How does a binder grip a helical surface where small and greasy side chains lie among charged ones? It has to cover the nonpolar patches without burying a carboxylate or an amine that has no partner. That is the problem posed by this site on a DUF7111 family protein from the Rhizobium/Agrobacterium group.

Target sequence: MATDIDIKAQALSSARTRILALQEQMTERVLAMAAEVEKLMDVVSATEAKAFLKARCNLPAVELSTYVGFEKALKGAEEVLRTGRVSFPVVKALVAADADTREDVLARIAAGAQIDTREKQALASPVPLSPLSL

Starting nanobody (VHH): QVQLVESGGGSVQAGGSLRLSCAASGSIFSDNLFGWYRQAPGKQRELVAAISSSGRGAYADFVKGRFTISRDNAKNTVYLQMNSLKPEDTAVYYCKAFLFGARSRSEPYDYWGQGTQVTVSS

The two are predicted to dock like this:
């Protein structure tokens, strides 16, 4: 018979598995959106893409520069971002960061050191990553 | 045209040390992140360490301070110093260059070396 501690431990383990799977799906959706915007920009300018995404797709204004800027900043990093299960706020901060800061953060994500980076994930939400220099 | 060449692999007794080298074409070295990956038989390839263009390293948890990644910009070379080697470190080790952002769109987004075998005997 399982004890109350065993039941709680199994429930937490199962929840962790489901939550990580959902985080992977959210990362995939961010990457898929970036890919669609890249495709759109084969036929329109960045200014036209932002207007279209806002007016015709109801994309929040705070997301426009991130998706339009993704290719220039992060094309080729998709597997690193996927492995890190990165959220949209982290992607936004990476797109806005200078190149050295972006590389430093991507190196940490790629190494898996970011799996338990509660502080960094919390700080990446609405805070730019530009001043990560030590 | 762009190449990564690993060297320094070999056989060593547990507790020993090896230093891996990854020589890169100069054109891809100066502004790029590099990583060392490993793949043991029957396992998926996993990142061991990465180093930014500014020289700052990041490490997988299983390294536990045993490995050090470094770079020498004058030689276009990335190193992995591996100390206190264990039999579970036995794998083929690969160097990877990460090309992020808007470079030439006709170029790959990453480059891999051919790999170097590391074997650690108990």
């Amino acid at each position: 018979m399982a004890t109350d501690i065993d039941i709680k431990a199994q429930a937490l383990s199962s929840a962790r598995t489901r939550i990580l799977a959902l985080q992977e799906q959210m990362t995939e959706r961010v990457l898929a959106m970036a890919a669609e915007v890249e495709k759109l920009m084969d036929v329109v300018s960045a200014t036209e893409a932002k207007a279209f995404l806002k007016a015709r797709c109801n994309l929040p204004a705070v997301e426009l520069s991130t998706y339009v800027g993704f290719e220039k900043a992060l094309k080729g990093a998709e597997e690193v971002l996927r492995t890190g299960r990165v959220s949209f706020p982290v992607v936004k901060a990476l797109v806005a960061a200078d190149a050295d800061t972006r590389e430093d953060v991507l190196a940490r994500i790629a190494a898996g050191a970011q799996i338990d980076t509660r502080e960094k994930q919390a700080l990446a939400s609405p805070v730019p990553l530009s001043p990560l220099s030590l | 045209q762009v190449q990564l060449v690993e060297s320094g692999g070999g056989s060593v007794q547990a507790g020993g040390s090896l230093r891996l080298s990854c020589a890169a074409s100069g054109s891809i070295f100066s502004d790029n992140l590099f990583g060392w990956y490993r793949q043991a038989p029957g396992k998926q390839r996993e990142l061991v360490a990465a180093i930014s263009s500014s020289g700052r390293g990041a490490y997988a948890d299983f390294v536990k301070g045993r490995f050090t990644i470094s770079r020498d910009n004058a030689k276009n070379t990335v190193y992995l110093q591996m100390n206190s080697l264990k039999p579970e470190d036995t794998a083929v080790y690969y160097c990877k260059a990460f090309l992020f952002g808007a470079r030439s769109r006709s170029e790959p987004y990453d480059y891999w070396g051919q790999g170097t075998q590391v074997t650690v005997s108990s």

Every structure and binding outcome here is a computational prediction, with no experimental measurement behind it. Numbering is sequential along each chain, not by an antibody scheme.

At the start, the binder's CDR1 and CDR2 face the target helix carrying E103, D104, L106 and A107, while CDR3 covers the target stretch from E71 to V80. Each candidate is compared with the parent sequence, meaning the best design so far. Replacements always refer to the binder.

With F100V and A102E in CDR3, predicted binding is stronger than for the parent sequence. The smaller V100 gives up the target's G76 and L106, keeps A77 and picks up L74. Where alanine only grazed the target, E102 makes a salt bridge and a backbone hydrogen bond with its K72. That charge pairing is a plausible source of the gain, though neither replacement is tested alone. Both carry forward.

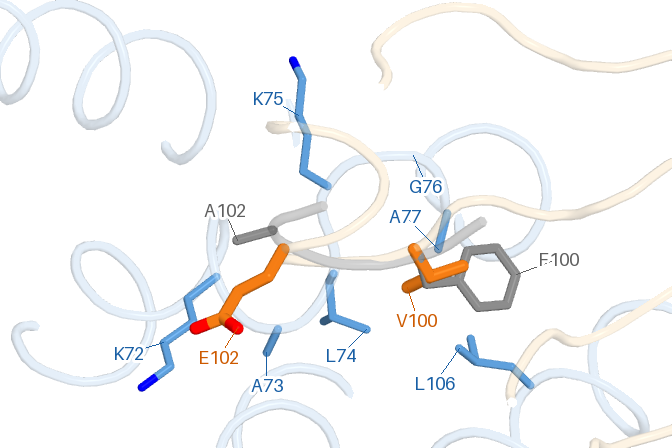
F100V and A102E near target K72, L74 and A77, with old side chains gray, new ones orange and target residues blue. Here and below, any dashes link polar atoms that lie close in one sampled model; the text goes by what most predictions agree on, which may be fewer bonds.

The predicted affinity for L33A in CDR1 plus R105L in CDR3 is badly compromised. In the parent, L33 rests on target A107 and R105 pairs with target E71. The candidate has no reliable pose, so I can only infer that removing nonpolar bulk and a charge partner together costs too much.

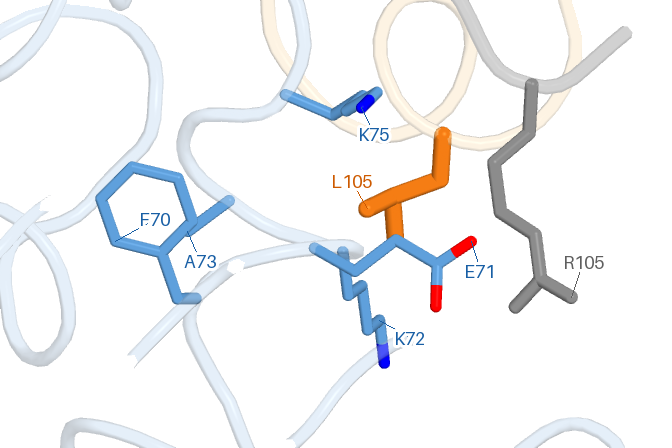
R105L, overlaid on the parent's pose, near target E71 and K72.

Next come S54D in CDR2 and R105H, and the computed outcome is a steep decline. The complex cannot be placed with confidence. S54 had hydrogen-bonded to target D104, which an aspartate would probably repel, and a mostly neutral histidine is a poor stand-in for arginine opposite target E71.

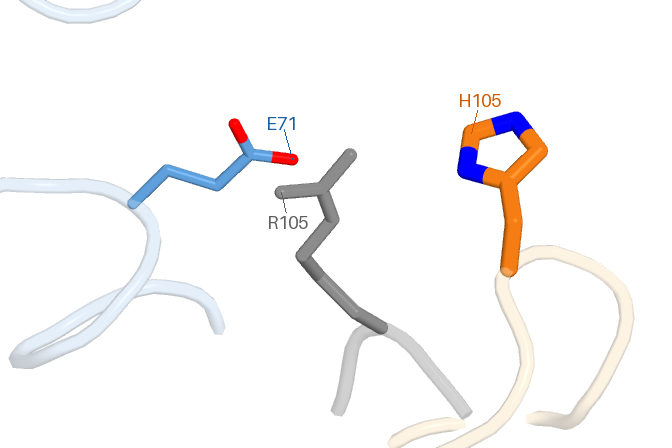
R105H, overlaid on the parent's pose, beside target E71.

S52V and Y59R in CDR2, with G101F in CDR3, are predicted to be very detrimental. Again no trustworthy pose emerges. Valine lacks the hydroxyl that S52 offered target D104, and phenylalanine may strain the backbone where G101 bonded to target K75. Y59 had only brushed target A111.

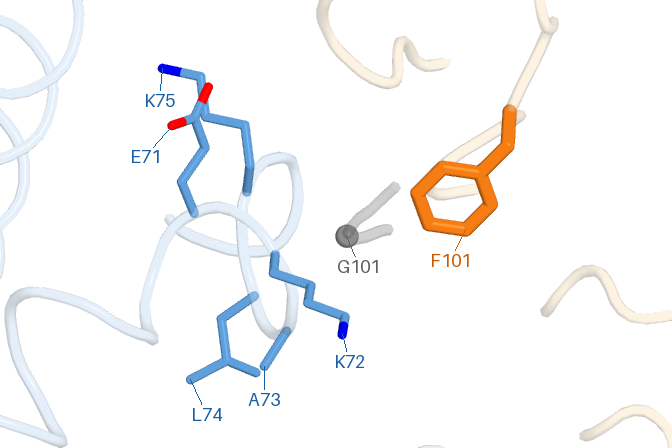
G101F, overlaid on the parent's pose, near target K72 and K75.

The candidate with L33I and CDR2's S53L is expected to lose much of its affinity. Its binding mode is unresolved, but leucine cannot reproduce the side-chain hydrogen bond from S53 to target E103. Isoleucine's branching may also sit differently against target A107.

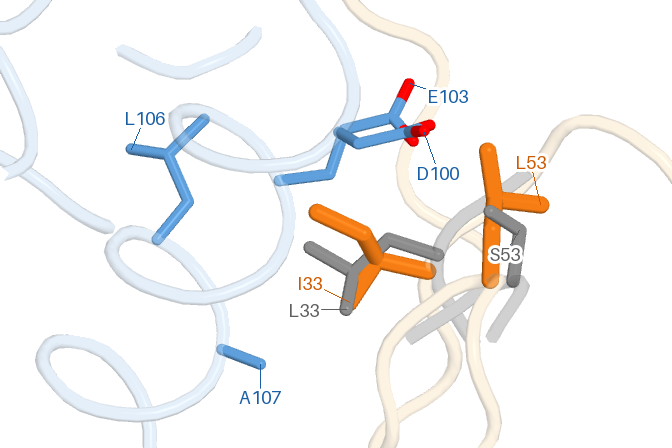
L33I and S53L with target E103, L106 and A107.

In the modelled complex, L33M and F34M in CDR1, together with V100F, are affinity-enhancing. Leucine touched only target A107, whereas the longer, flexible M33 also reaches E103 and L106. The restored F100 trades target L74 for G76 and L106, keeping A77. Position 34 has no lasting contact either way, and binder E102 loses its backbone bond to target K72. Fuller coverage of L106 may explain the gain, and all three replacements stay.

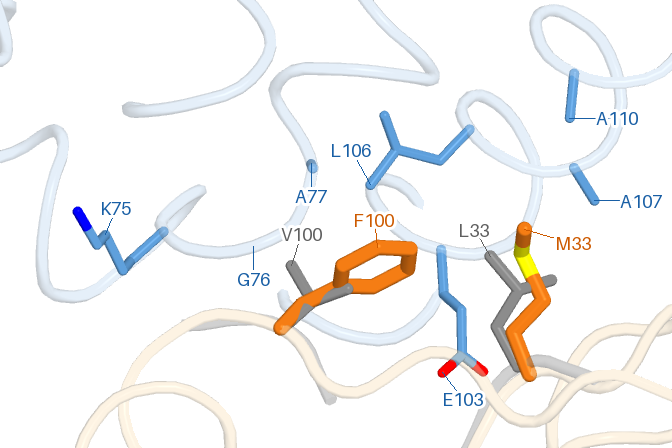
V100F and L33M with target G76, A77, L106 and A107.

With R56F in CDR2 and S104A in CDR3, modelled binding is stronger than the parent's. R56 had a salt bridge with target D104. The phenyl ring gives that up but lies against both D104 and R108, while binder position 104 still touches target K75. An exposed salt bridge may be worth less here than covering the arginine's long side chain. This becomes the parent sequence.

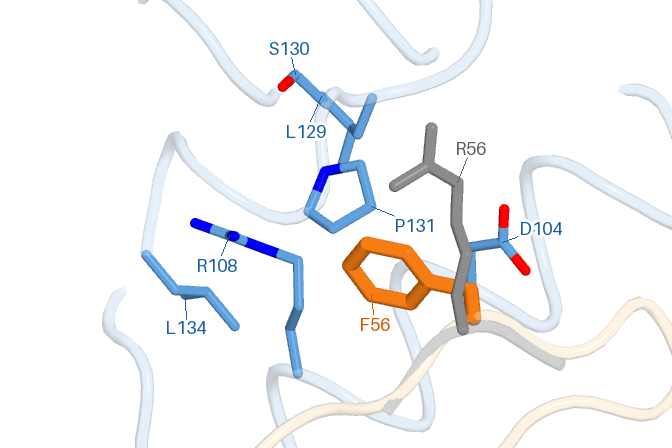
R56F beside target D104 and R108.

Predicted affinity for I28T in CDR1 with R103K in CDR3 is essentially unaltered. Neither position holds a persistent contact in this comparison, which fits the result, although binder F100 gains a contact with target E103. The parent is kept.

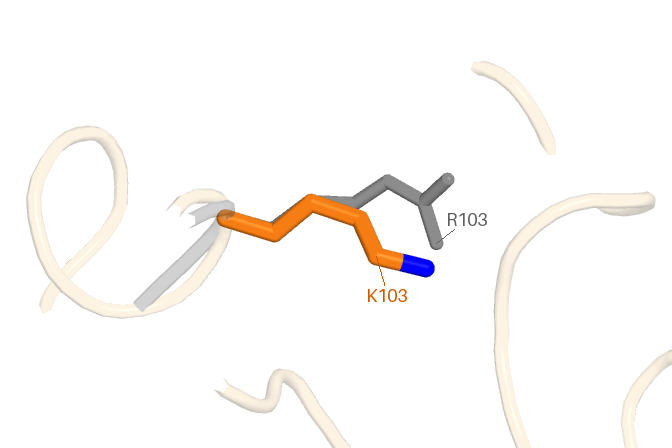
R103K, with no target residue close enough to be drawn.

Making S54Y and F100W brings a sharp decline in predicted binding. Y54 abandons target D104 and bonds to the backbone of target D100, and binder S52 loses its hold on D104 too. W100 touches the same residues as phenylalanine did. The disrupted serine network looks the likelier culprit.

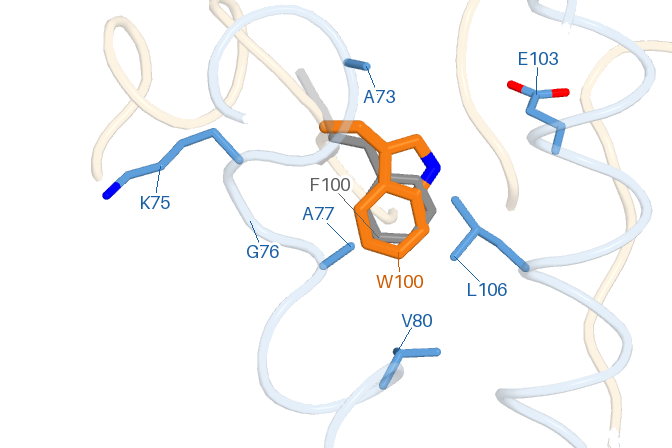
F100W with target G76, A77 and L106.

The computed verdict on A58Y in CDR2 with A104W is strongly detrimental. Y58 keeps alanine's contacts with target A107 and R108 and adds a hydrogen bond to D104. However, binder F56 loses D104 and R108, and S52 no longer nestles against D104, which suggests crowding. The binder's W104 also lets go of target K75.

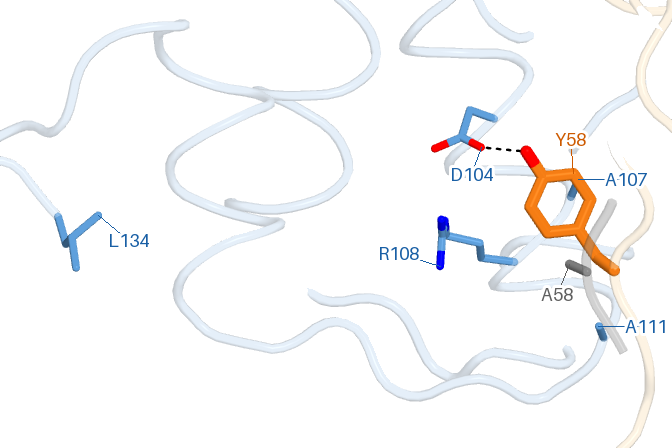
A58Y with target D104, A107 and R108.

The candidate with D31R in CDR1 and F56L is expected to roughly keep the parent's affinity. Position 31 only skims target E103 with either charge, and L56 covers target D104 and R108 as the ring did. Aromaticity therefore seems dispensable at 56. Neither replacement is adopted.

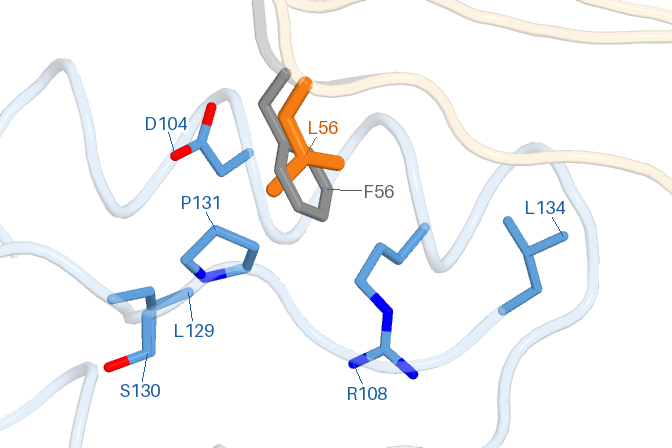
F56L beside target D104 and R108.

A58K with F100W is strongly affinity-reducing in the prediction. There is no dependable pose to inspect. Lysine would bring bulk and positive charge next to target R108, where alanine fitted, and tryptophan may be too large for the patch at target G76, A77 and L106.

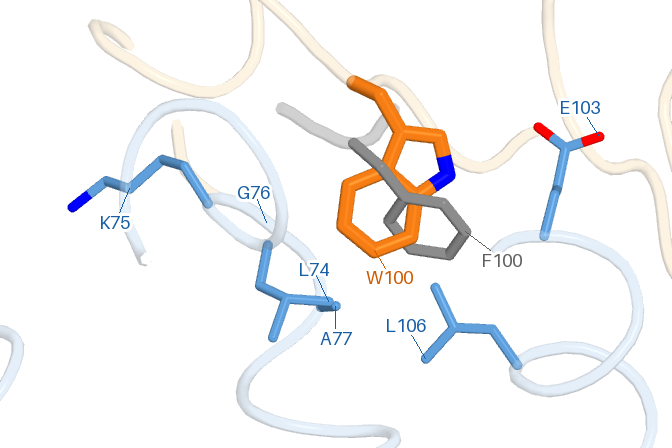
F100W, overlaid on the parent's pose, near target G76, A77 and L106.

With S52T, S53L and F100Y in place, predicted binding is far weaker. T52 and Y100 preserve their predecessors' contacts, but L53 keeps only the backbone bond to target E103. Elsewhere, binder M33, A50 and F98 lose target L106, A107 and V80 respectively, as though the whole interface has loosened.

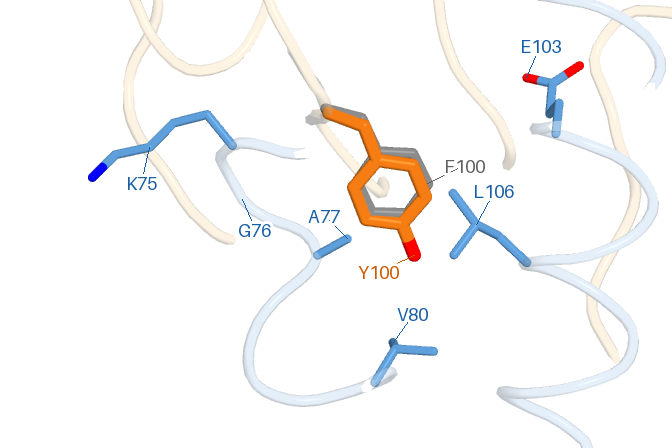
F100Y with target G76, A77, V80 and L106.

Predicted affinity for N32F in CDR1 with F98W in CDR3 is improved. W98 sits on target V80 as phenylalanine did, F32 drops asparagine's glancing contact with target E103, and binder F100 now reaches E103. The larger indole may cover V80 better, but the contacts do not settle the cause. Both replacements join the parent sequence.

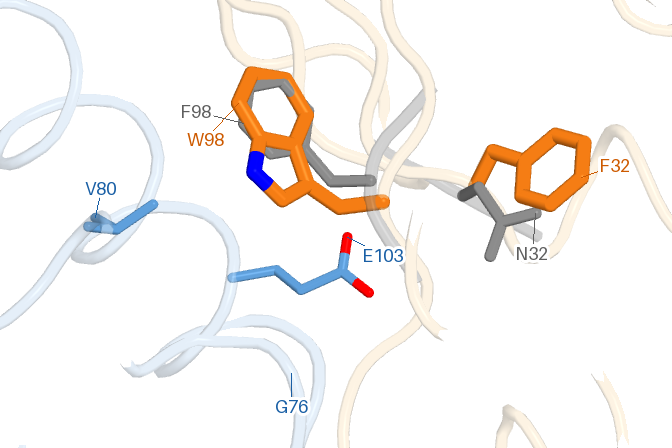
F98W and N32F with target G76, V80 and E103.

Introducing F56Y and G101W leads to a large decline in computed binding. Y56 adds hydrogen bonds to target R108 and the S130 backbone, and touches L129 and P131. W101 keeps the backbone bond to target K75 and spreads over E71 and K72, while binder E102 loses its backbone bond and close fit with K72. Disturbing that neighbour may outweigh all the added contact.

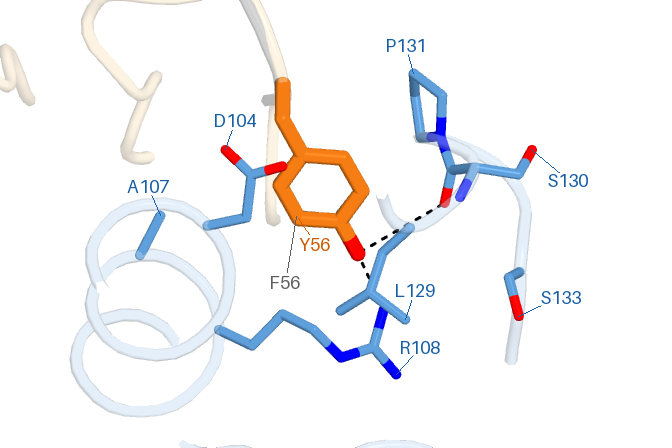
F56Y with target R108, L129, S130 and P131.

S53I with CDR3's Y109M is predicted to be detrimental. Isoleucine still touches target E103 but no longer hydrogen-bonds to it. M109 keeps target G76 and loses K75, which the tyrosine covered. Either loss could account for the drop.

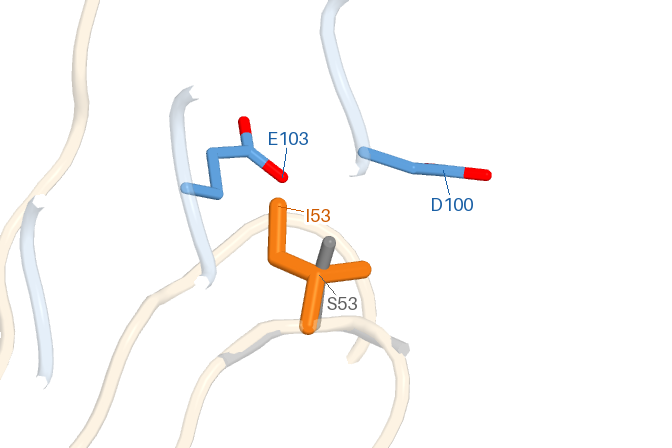
S53I near target D100 and E103.

The S53K and F100E candidate is expected to lose a great deal of affinity. No convincing pose is found. Lysine might seem a natural partner for target E103, but it replaces a short hydrogen-bonding serine, and glutamate puts a charge where F100 covered a largely nonpolar patch beside that same acid.

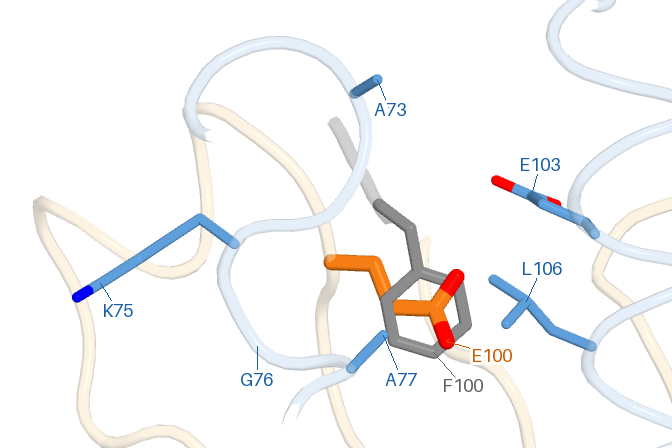
F100E, overlaid on the parent's pose, near target A77, E103 and L106.

For the modelled complex, M33L with F56I is a strongly affinity-reducing change. L33 keeps target A107 but loses L106, I56 keeps D104 but loses R108, and binder F100 slips off target E103. Since leucine was tolerated at 56, side-chain shape and reach seem to matter as well as hydrophobicity.

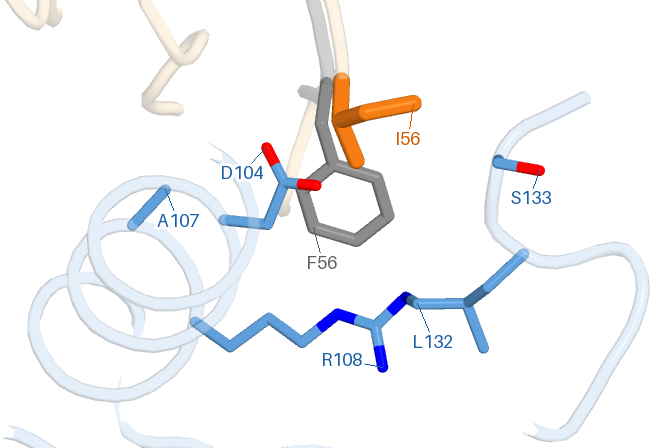
F56I with target D104, A107 and R108.

The best design overall is the parent sequence that emerges from N32F and F98W. It also carries L33M, F34M, R56F, A102E and S104A, has a confidently modelled interface, and is predicted to bind far better than the starting nanobody.

Final sequence: QVQLVESGGGSVQAGGSLRLSCAASGSIFSDFMMGWYRQAPGKQRELVAAISSSGFGAYADFVKGRFTISRDNAKNTVYLQMNSLKPEDTAVYYCKAWLFGERARSEPYDYWGQGTQVTVSS

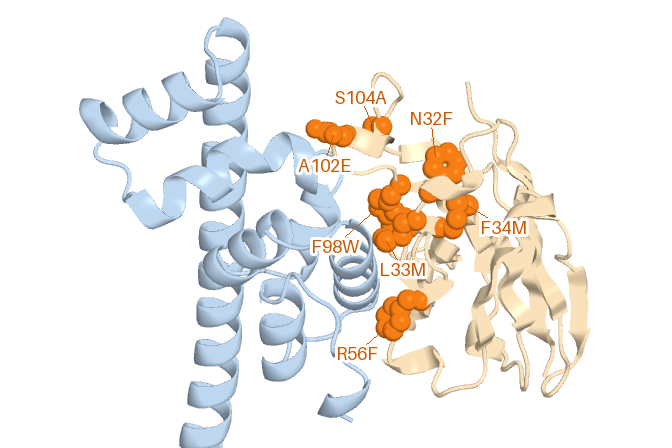
The final complex, target pale blue and binder pale orange, with side chains that differ from the start as orange spheres.

So what does this target want? With the caveat that every replacement came in a group, the predictions favor small hydroxyl side chains facing its acids: binder S52 and S54 for target D104, and S53 for target E103. Around them they favor fitted nonpolar cover, with M33 on target L106 and A107, F100 across G76, A77 and L106, W98 on V80, and phenylalanine or leucine at 56 against R108. Binder A50 and A58 sit close against target A107, and framework L47 covers A110 and A111.

In CDR3, the favored arrangement has G101 bonded to the backbone of target K75, Y109 over K75 and G76, and an acid at 102 for target K72. Binder R103 pairs with target D100 and E103 in the final model, although lysine was tolerated there earlier. Binder R105 no longer pairs with target E71 in that model, but both candidates replacing it fared badly.

The predictions argue against greasy, bulky or charged substitutes for the CDR2 serines, large side chains at 58 or 101, and tryptophan, tyrosine or glutamate at 100. Be especially wary of a new contact that displaces those its neighbours already make.